Substitutions in a nanobody directed at Coprococcus Prp

Target, the ribosomal processing cysteine protease Prp from Coprococcus: MINVSLFEDSNKNVVGFEVSGHAEYADPGMDIVCSAVSALTITVINSIEEQCDDDFYSDFHQETGYISLHFHGEPSDTALIILRLFRCGMMGLEESYGDYILITFKEV

Starting binder, a nanobody (VHH): EVQLVESGGGLVQPGGSLRLSCAASGFTLGDYFMSWVRQAPGKGLEWIGRILLTGVTRYNPSLKSLVTISRDNSKNTLYLQMNSLRAEDTATYYCARANGISRGRPLYGMDYWGQGTTVTVSS

Predicted structure:
């Protein structure tokens, strides 16, 4: 099971996230669910790093499939747009692979 | 048991090219963020760039035109190609493993470092 925590502000903007676990859809290296989640998550982090000047940090623990993104302060308008993409993409993956992905929204 | 061993340093003429290697053992190199960092004599650490888990590379903007980072998963080895070297590129070059990234702190999350290999650019 992949657990996705989307952190939301009072306006329902995504302002950070945590992803952890493994889908166990298939064996490692052939797991298209894990691959799709990883590709989306890493692309979002790369896009924020490349296109924004925000002060953020991200941690990765390979053994648990853990990836996080946190901002020091309010995300910029560009970062909020990229985080909306992440939300949209993850909700689409959960719709297709709901037995393997669980999304939780947490107000911060 | 985690080890990083840099090699390929030495004396090179200005305008020359050099490829550094970082042999990793005790872990799979492609599972971590890997960086190259350098330290010129009497100066602080300067982050050169990193390779992300997907194989995508990111560079210090001031060095982007001079360097290329790559890896060979079959040899568990990270590479730094340097071109058009200048005297100011004289430094000890390190590879480092990281389990995170941070915008304002390019050295964030680095848990293992190699011993370094020295590059001297001199005519």

The site on Prp comprises a helix bearing Ile42, Asn46 and Glu49, an acidic loop from Cys52 to Asp55, and a strand that includes Phe56 to Phe60. In the starting complex, the binder's CDR3 pairs with this strand through the backbones of Asn99, Ile101 and Arg103. CDR2 faces the helix, and CDR1 reaches target Phe60.

All structures and changes in binding are predicted, not measured. Numbering is sequential along each chain and follows no antibody scheme. Each substitution is made in the best binder so far, the template, and is judged against it.

(1) Here p.Gly100Arg lowers predicted binding. In the template, this CDR3 glycine grazes target Ser58, Asp59 and Phe60, and lies between binder residues that pair with the strand. Arginine could in principle complement target Asp59, but the variant yields no reliable model of the complex, so contacts cannot explain the loss.

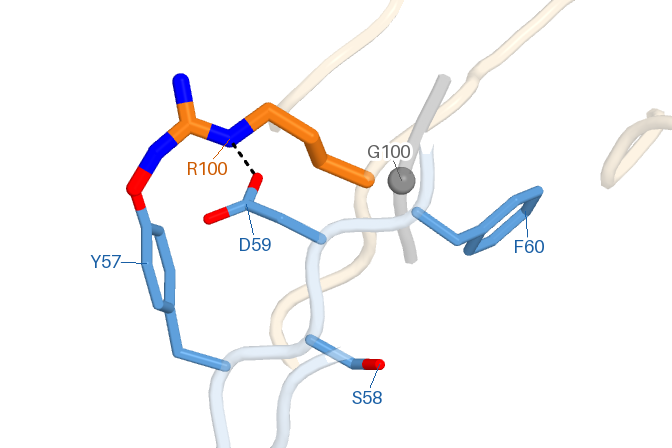
The p.Gly100Arg substitution, with the old residue in gray, the new side chain in orange and target Tyr57, Ser58, Asp59 and Phe60 in blue. Dashes in these pictures mark polar contacts in a single prediction; the text counts only contacts that most of the models share.

(2) With p.Tyr108Asn, the binder is predicted to bind the target worse. The CDR3 tyrosine rests against target Tyr57 and Asp59 and hydrogen bonds to the latter. The variant cannot be placed with confidence, although a short amide would plausibly lack both the packing surface and the reach of tyrosine.

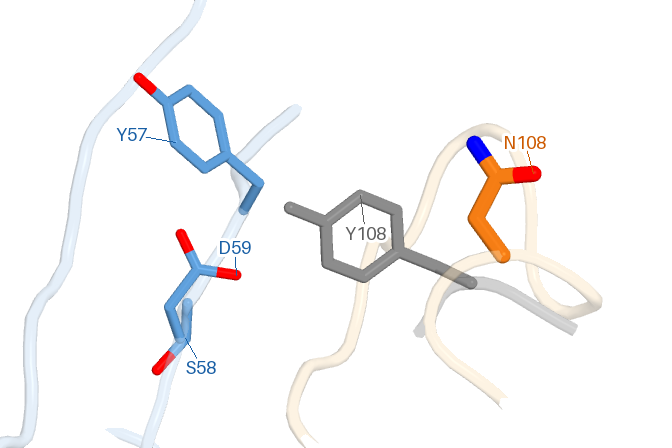
The p.Tyr108Asn substitution beside target Tyr57, Ser58 and Asp59.

(3) The p.Thr54Met variant is expected to bind far more strongly, and becomes the template. Threonine at this CDR2 position only brushes target Ile42, whereas methionine packs against it. The longer nonpolar side chain probably covers this hydrophobic part of the helix better. Binder Val56 also gains contact with target Asn46, while CDR3 gives up a hydrogen bond from Ser102 to the target Phe56 backbone and the packing of Arg103 against target Asp54.

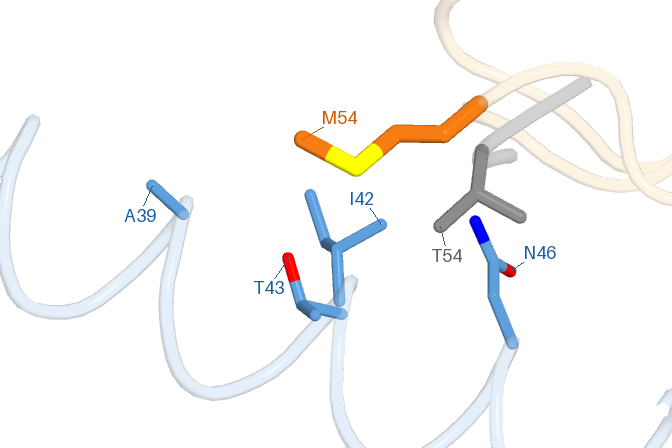
The p.Thr54Met substitution near target Ala39, Ile42, Thr43 and Asn46, with the old binder overlaid on the new pose.

(4) Here p.Gly100Ala lowers computed binding. The added methyl group meets target Asp59, which glycine scarcely reaches, but binder Tyr108 stops packing against that aspartate. The new contact may be a poor exchange for the old one.

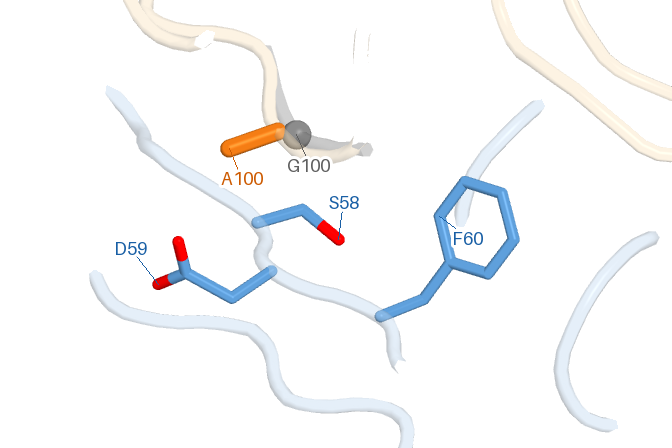
The p.Gly100Ala substitution beside target Ser58, Asp59 and Phe60.

(5) With p.Gly100Leu, the binder is predicted to bind much worse. A bulky hydrophobic residue replaces the glycine that skims target Ser58 to Phe60. No dependable pose emerges, leaving the structural cause unresolved.

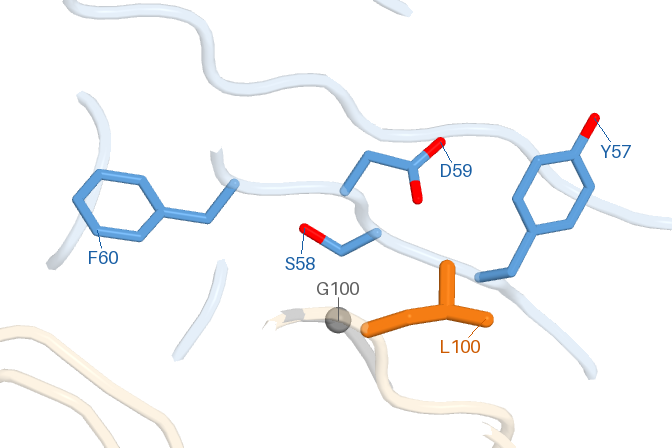
The p.Gly100Leu substitution beside target Tyr57 to Phe60.

(6) The p.Phe33Trp variant is expected to bind more strongly, and is carried forward. Phenylalanine in CDR1 makes only marginal contact with target Phe60, while tryptophan lies across Ser58, Asp59 and Phe60 of the target strand. Binder Leu53 also gains a backbone hydrogen bond to target Asn46. Either the broader ring or the adjustment in CDR2 could contribute to the gain.

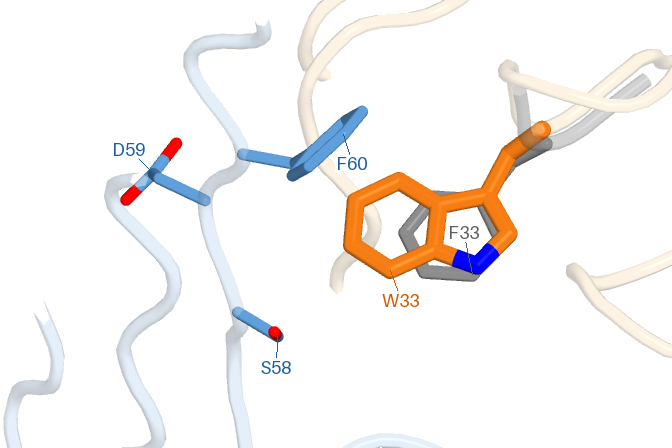
The p.Phe33Trp substitution beside target Ser58, Asp59 and Phe60.

(7) Here p.Ser102Arg lowers predicted binding. Arginine preserves this CDR3 position's packing against target Tyr57 and extends to target His72, with which it packs and hydrogen bonds. Binder Tyr32 and Arg103 gain contacts too. However, binder Trp33 loses its packing with target Ser58 and Asp59, as does binder Leu52 with target Glu49. These losses may outweigh the additions.

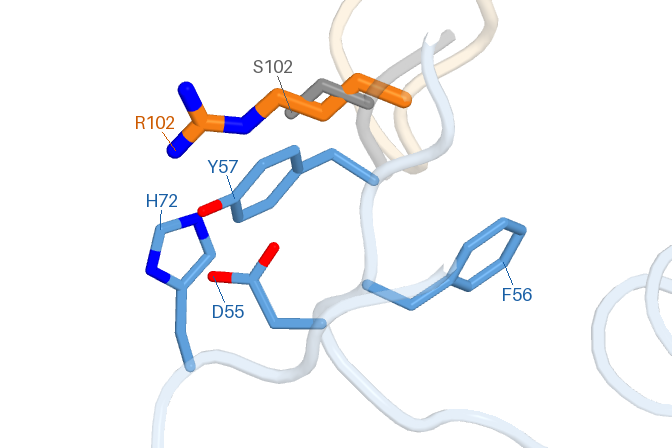
The p.Ser102Arg substitution near target Asp55, Phe56, Tyr57 and His72.

(8) With p.Leu53Gln, the binder is predicted to bind better, and this variant becomes the template. The CDR2 glutamine retains leucine's packing against target Ile42 and its backbone hydrogen bond to target Asn46, and adds a side-chain hydrogen bond to that asparagine. Neighboring binder Met54 gains packing with target Thr43 and a backbone hydrogen bond to target Asn46, and binder Tyr32 meets target Phe60. Glutamine seems to suit a patch of helix where nonpolar and polar groups adjoin.

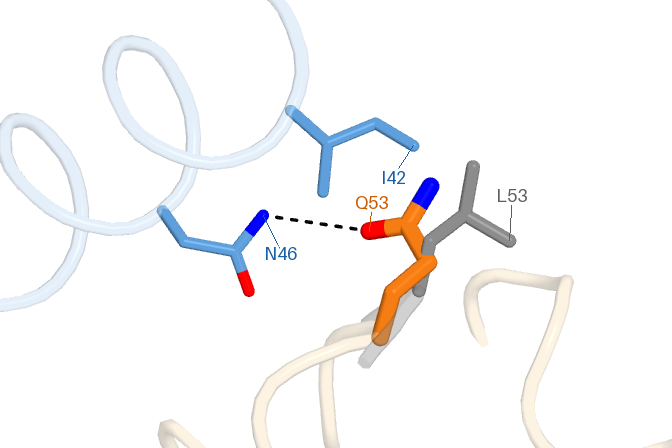
The p.Leu53Gln substitution beside target Ile42 and Asn46.

(9) The p.Arg58Pro variant is expected to bind far less strongly. In the template, this CDR2 arginine forms salt bridges with target Glu49 and Asp53 and hydrogen bonds to the target backbone at Glu49 and Cys52. Proline keeps only the packing against Glu49, and binder Gln53 and Met54 lose contacts with target Asn46. Removing the charge and hydrogen bond donors is the likely cause, possibly compounded by proline's constraint on the backbone.

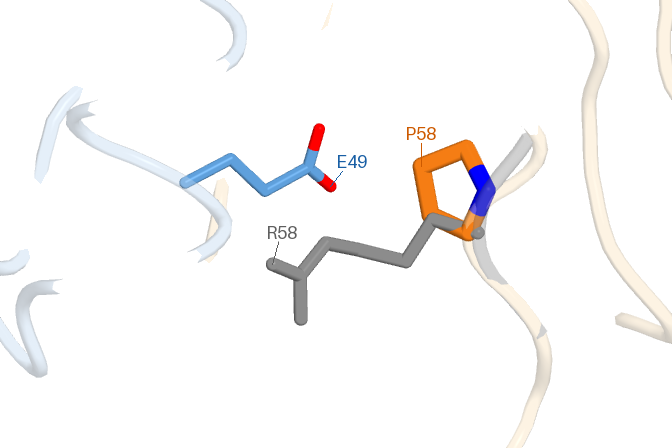
The p.Arg58Pro substitution beside target Glu49, with the old binder overlaid on the new pose.

(10) Here p.Trp33Ala keeps predicted binding roughly steady, and the template retains tryptophan. Alanine gives up the packing along target Ser58 to Phe60, leaving a faint contact with Phe60, and binder Tyr32 no longer packs there either. The contacts do not explain why this costs so little, but a large ring appears dispensable in this template.

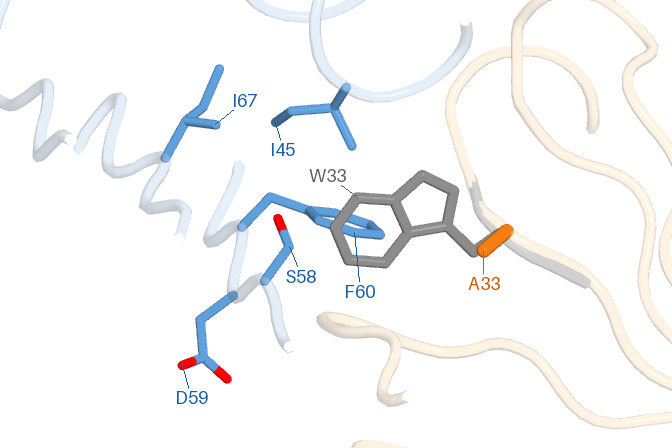
The p.Trp33Ala substitution near target Ile45, Ser58, Asp59, Phe60 and Ile67.

(11) With p.Gln53Tyr, the binder is predicted to bind much worse. Tyrosine still lies against target Ile42 and keeps the backbone hydrogen bond to target Asn46, but the side-chain bond disappears. Binder Met54 also loses its contacts with target Thr43 and Asn46. The rigid ring probably fits this network poorly, and packing gained between binder Ser102 and target Tyr57 does not compensate.

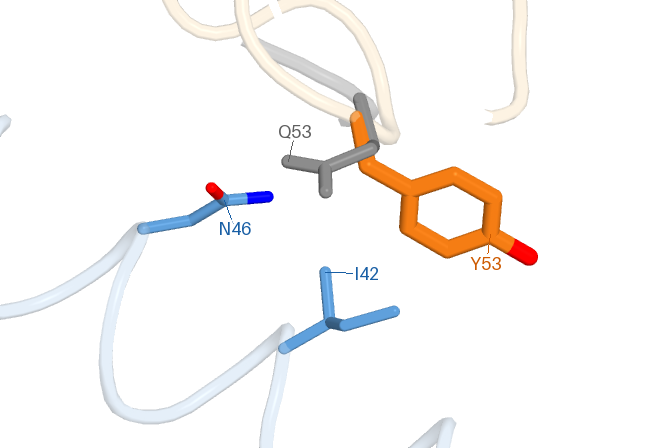
The p.Gln53Tyr substitution beside target Ile42 and Asn46.

(12) The p.Gly100Val variant is expected to bind about as strongly, and is not carried forward. Where glycine grazes target Ser58 and Asp59, valine packs against target Tyr57. Binder Tyr32 and Ser102 gain packing with target Gln62 and Tyr57, respectively, while binder Trp33 and Tyr108 lose hold of target Asp59. These changes may cancel. Size alone therefore seems not to explain the earlier losses at this position, although the template has since changed.

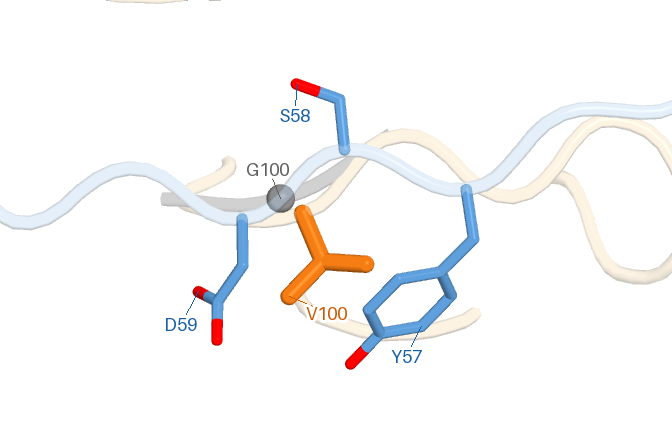
The p.Gly100Val substitution beside target Tyr57, Ser58 and Asp59.

(13) Here p.Arg103Asn sharply lowers predicted binding. The CDR3 arginine forms a salt bridge with target Glu49, hydrogen bonds to the target backbone at Glu49, Cys52, Asp53 and Asp54, and packs against target Asp53, Asp55 and Phe56. Asparagine retains only the bond to Asp54 and the packing and backbone pairing with Phe56. Being short and neutral, it probably cannot satisfy the carbonyl-rich, acidic junction of helix and loop.

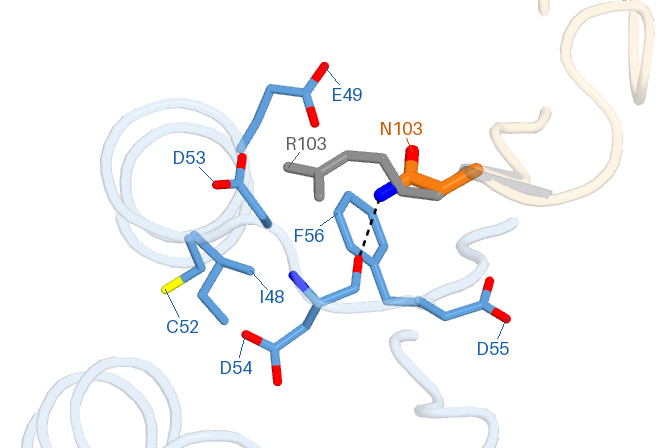
The p.Arg103Asn substitution near target Glu49 and Cys52 to Phe56.

(14) With p.Arg103Tyr, the binder is predicted to bind much worse. Tyrosine packs along target Asp53 to Phe56, hydrogen bonds to Asp53 and preserves the strand pairing. It lacks arginine's salt bridge and side-chain bonds to the target backbone, and binder Trp33 and Leu52 also lose packing. Filling the space is apparently no substitute for the charged guanidinium group.

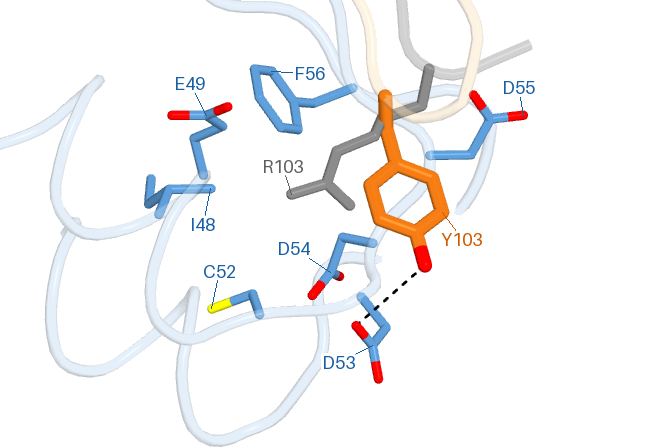
The p.Arg103Tyr substitution near target Glu49 and Cys52 to Phe56.

(15) The p.Arg50His variant is expected to bind about as strongly, so the template is unchanged. At this CDR2 position, a hydrogen bond replaces the salt bridge to target Glu49. Binder Arg103 loses its bond to the backbone of that glutamate, and binder Trp33 its packing with target Asp59. A polar contact may suffice here because other binder arginines lie near the same carboxylate.

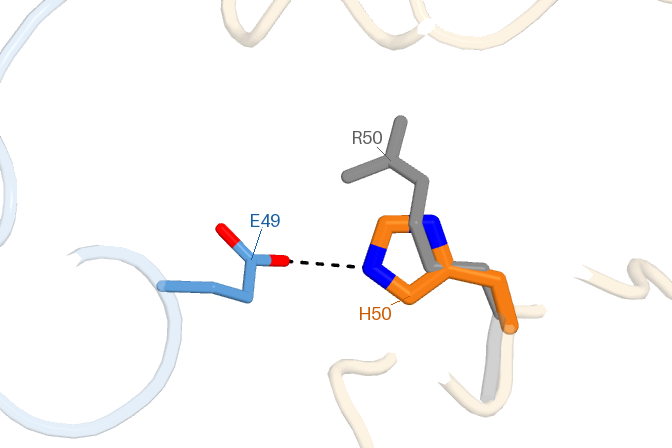
The p.Arg50His substitution beside target Glu49.

(16) Here p.Arg103Ser greatly lowers computed binding. Serine hydrogen bonds to the target backbone at Asp54 and Phe56 and maintains the strand pairing, but loses arginine's contacts with target Glu49, Cys52, Asp53 and Asp55. Binder Gln53 also loses its hydrogen bonds to target Asn46. The result again suggests that the position needs reach and positive charge together.

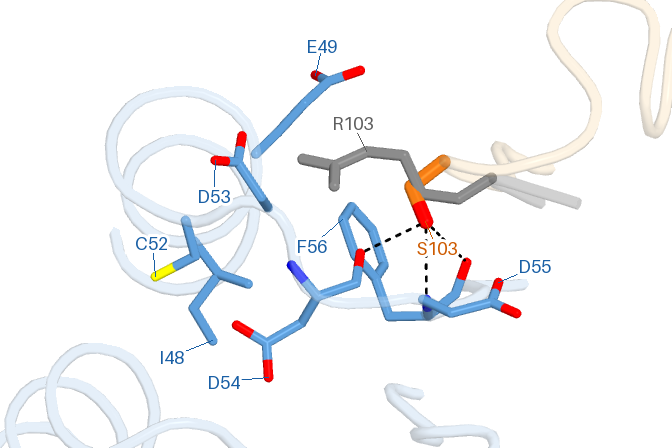
The p.Arg103Ser substitution near target Glu49 and Cys52 to Phe56.

(17) With p.Trp33Lys, the binder is predicted to bind much worse. Tryptophan covers target Ser58 to Phe60, whereas the lysine variant has no trustworthy pose. Since alanine is tolerated, loss of the ring is unlikely to be the whole cause. Placing a charge near the hydrophobic target residues Ile45, Phe60 and Ile67 may be the greater penalty.

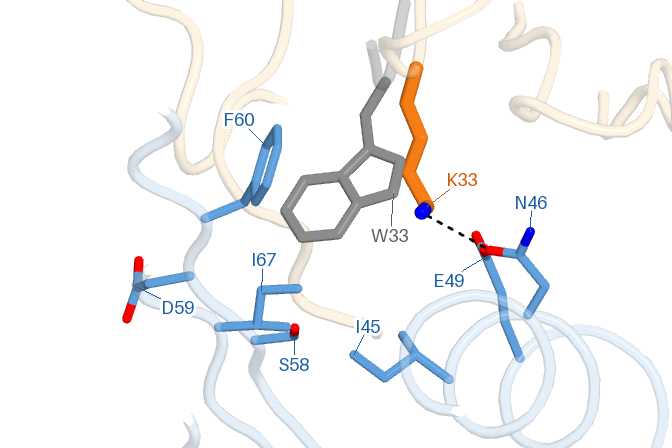
The p.Trp33Lys substitution near target Ile45, Asn46, Glu49, Ser58 to Phe60 and Ile67.

(18) The p.Arg58His variant is expected to bind far less strongly. Histidine rests against target Glu49 but reproduces neither the salt bridges to target Glu49 and Asp53 nor the bonds to the target backbone. Binder Trp33, Leu52 and Gln53 lose contacts as well. That histidine and proline fare alike points to the missing arginine chemistry as the common cause.

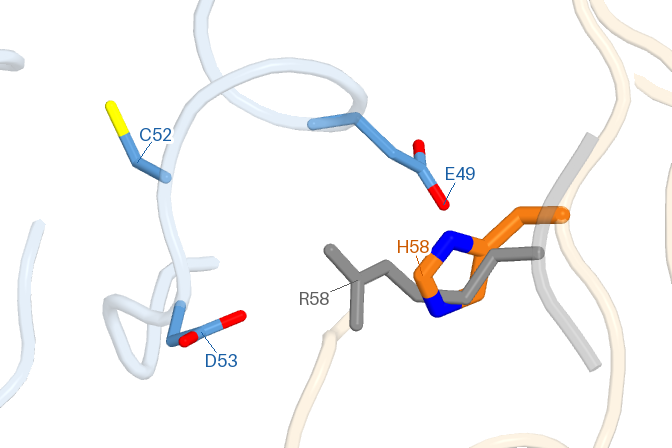
The p.Arg58His substitution beside target Glu49, Cys52 and Asp53.

The best design overall carries p.Phe33Trp + p.Leu53Gln + p.Thr54Met. It is predicted to bind far better than the starting nanobody, and its interface is modelled with confidence.

Final sequence: EVQLVESGGGLVQPGGSLRLSCAASGFTLGDYWMSWVRQAPGKGLEWIGRILQMGVTRYNPSLKSLVTISRDNSKNTLYLQMNSLRAEDTATYYCARANGISRGRPLYGMDYWGQGTTVTVSS

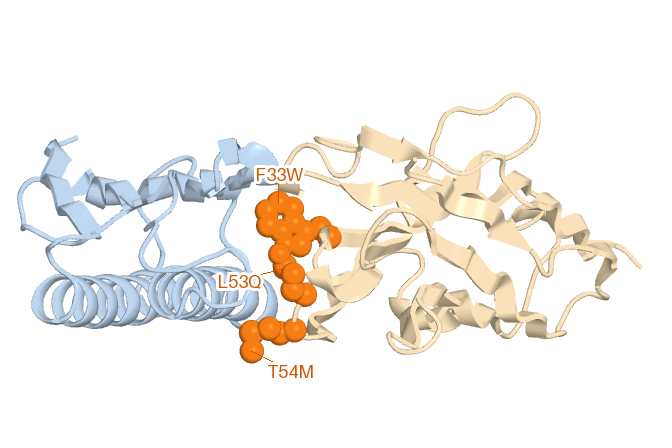
The whole final complex, with the target in pale blue, the binder in pale orange and the side chains that differ from the start as orange spheres.

The predictions favor arginine at binder positions 58 and 103, where a long, positively charged side chain can engage target Glu49 and the adjoining acidic loop. Every replacement tried at either position is very costly, whereas binder position 50 accepts histidine. Along the target helix, they favor a flexible nonpolar side chain at binder position 54, with methionine covering target Ile42, and glutamine at binder position 53, which both packs and hydrogen bonds to target Asn46.

Along the target strand, the favored binder keeps the CDR3 backbone pairing, with Tyr108 against target Asp59 and glycine at position 100, where only valine among the alternatives tried does about as well. Binder position 33 appears to need an uncharged side chain, with tryptophan preferred to phenylalanine and alanine tolerated. The predictions argue against lysine there, and against tyrosine at binder position 53, arginine at 102 and asparagine at 108. Although the site is acidic, they reward positive charge only at particular positions.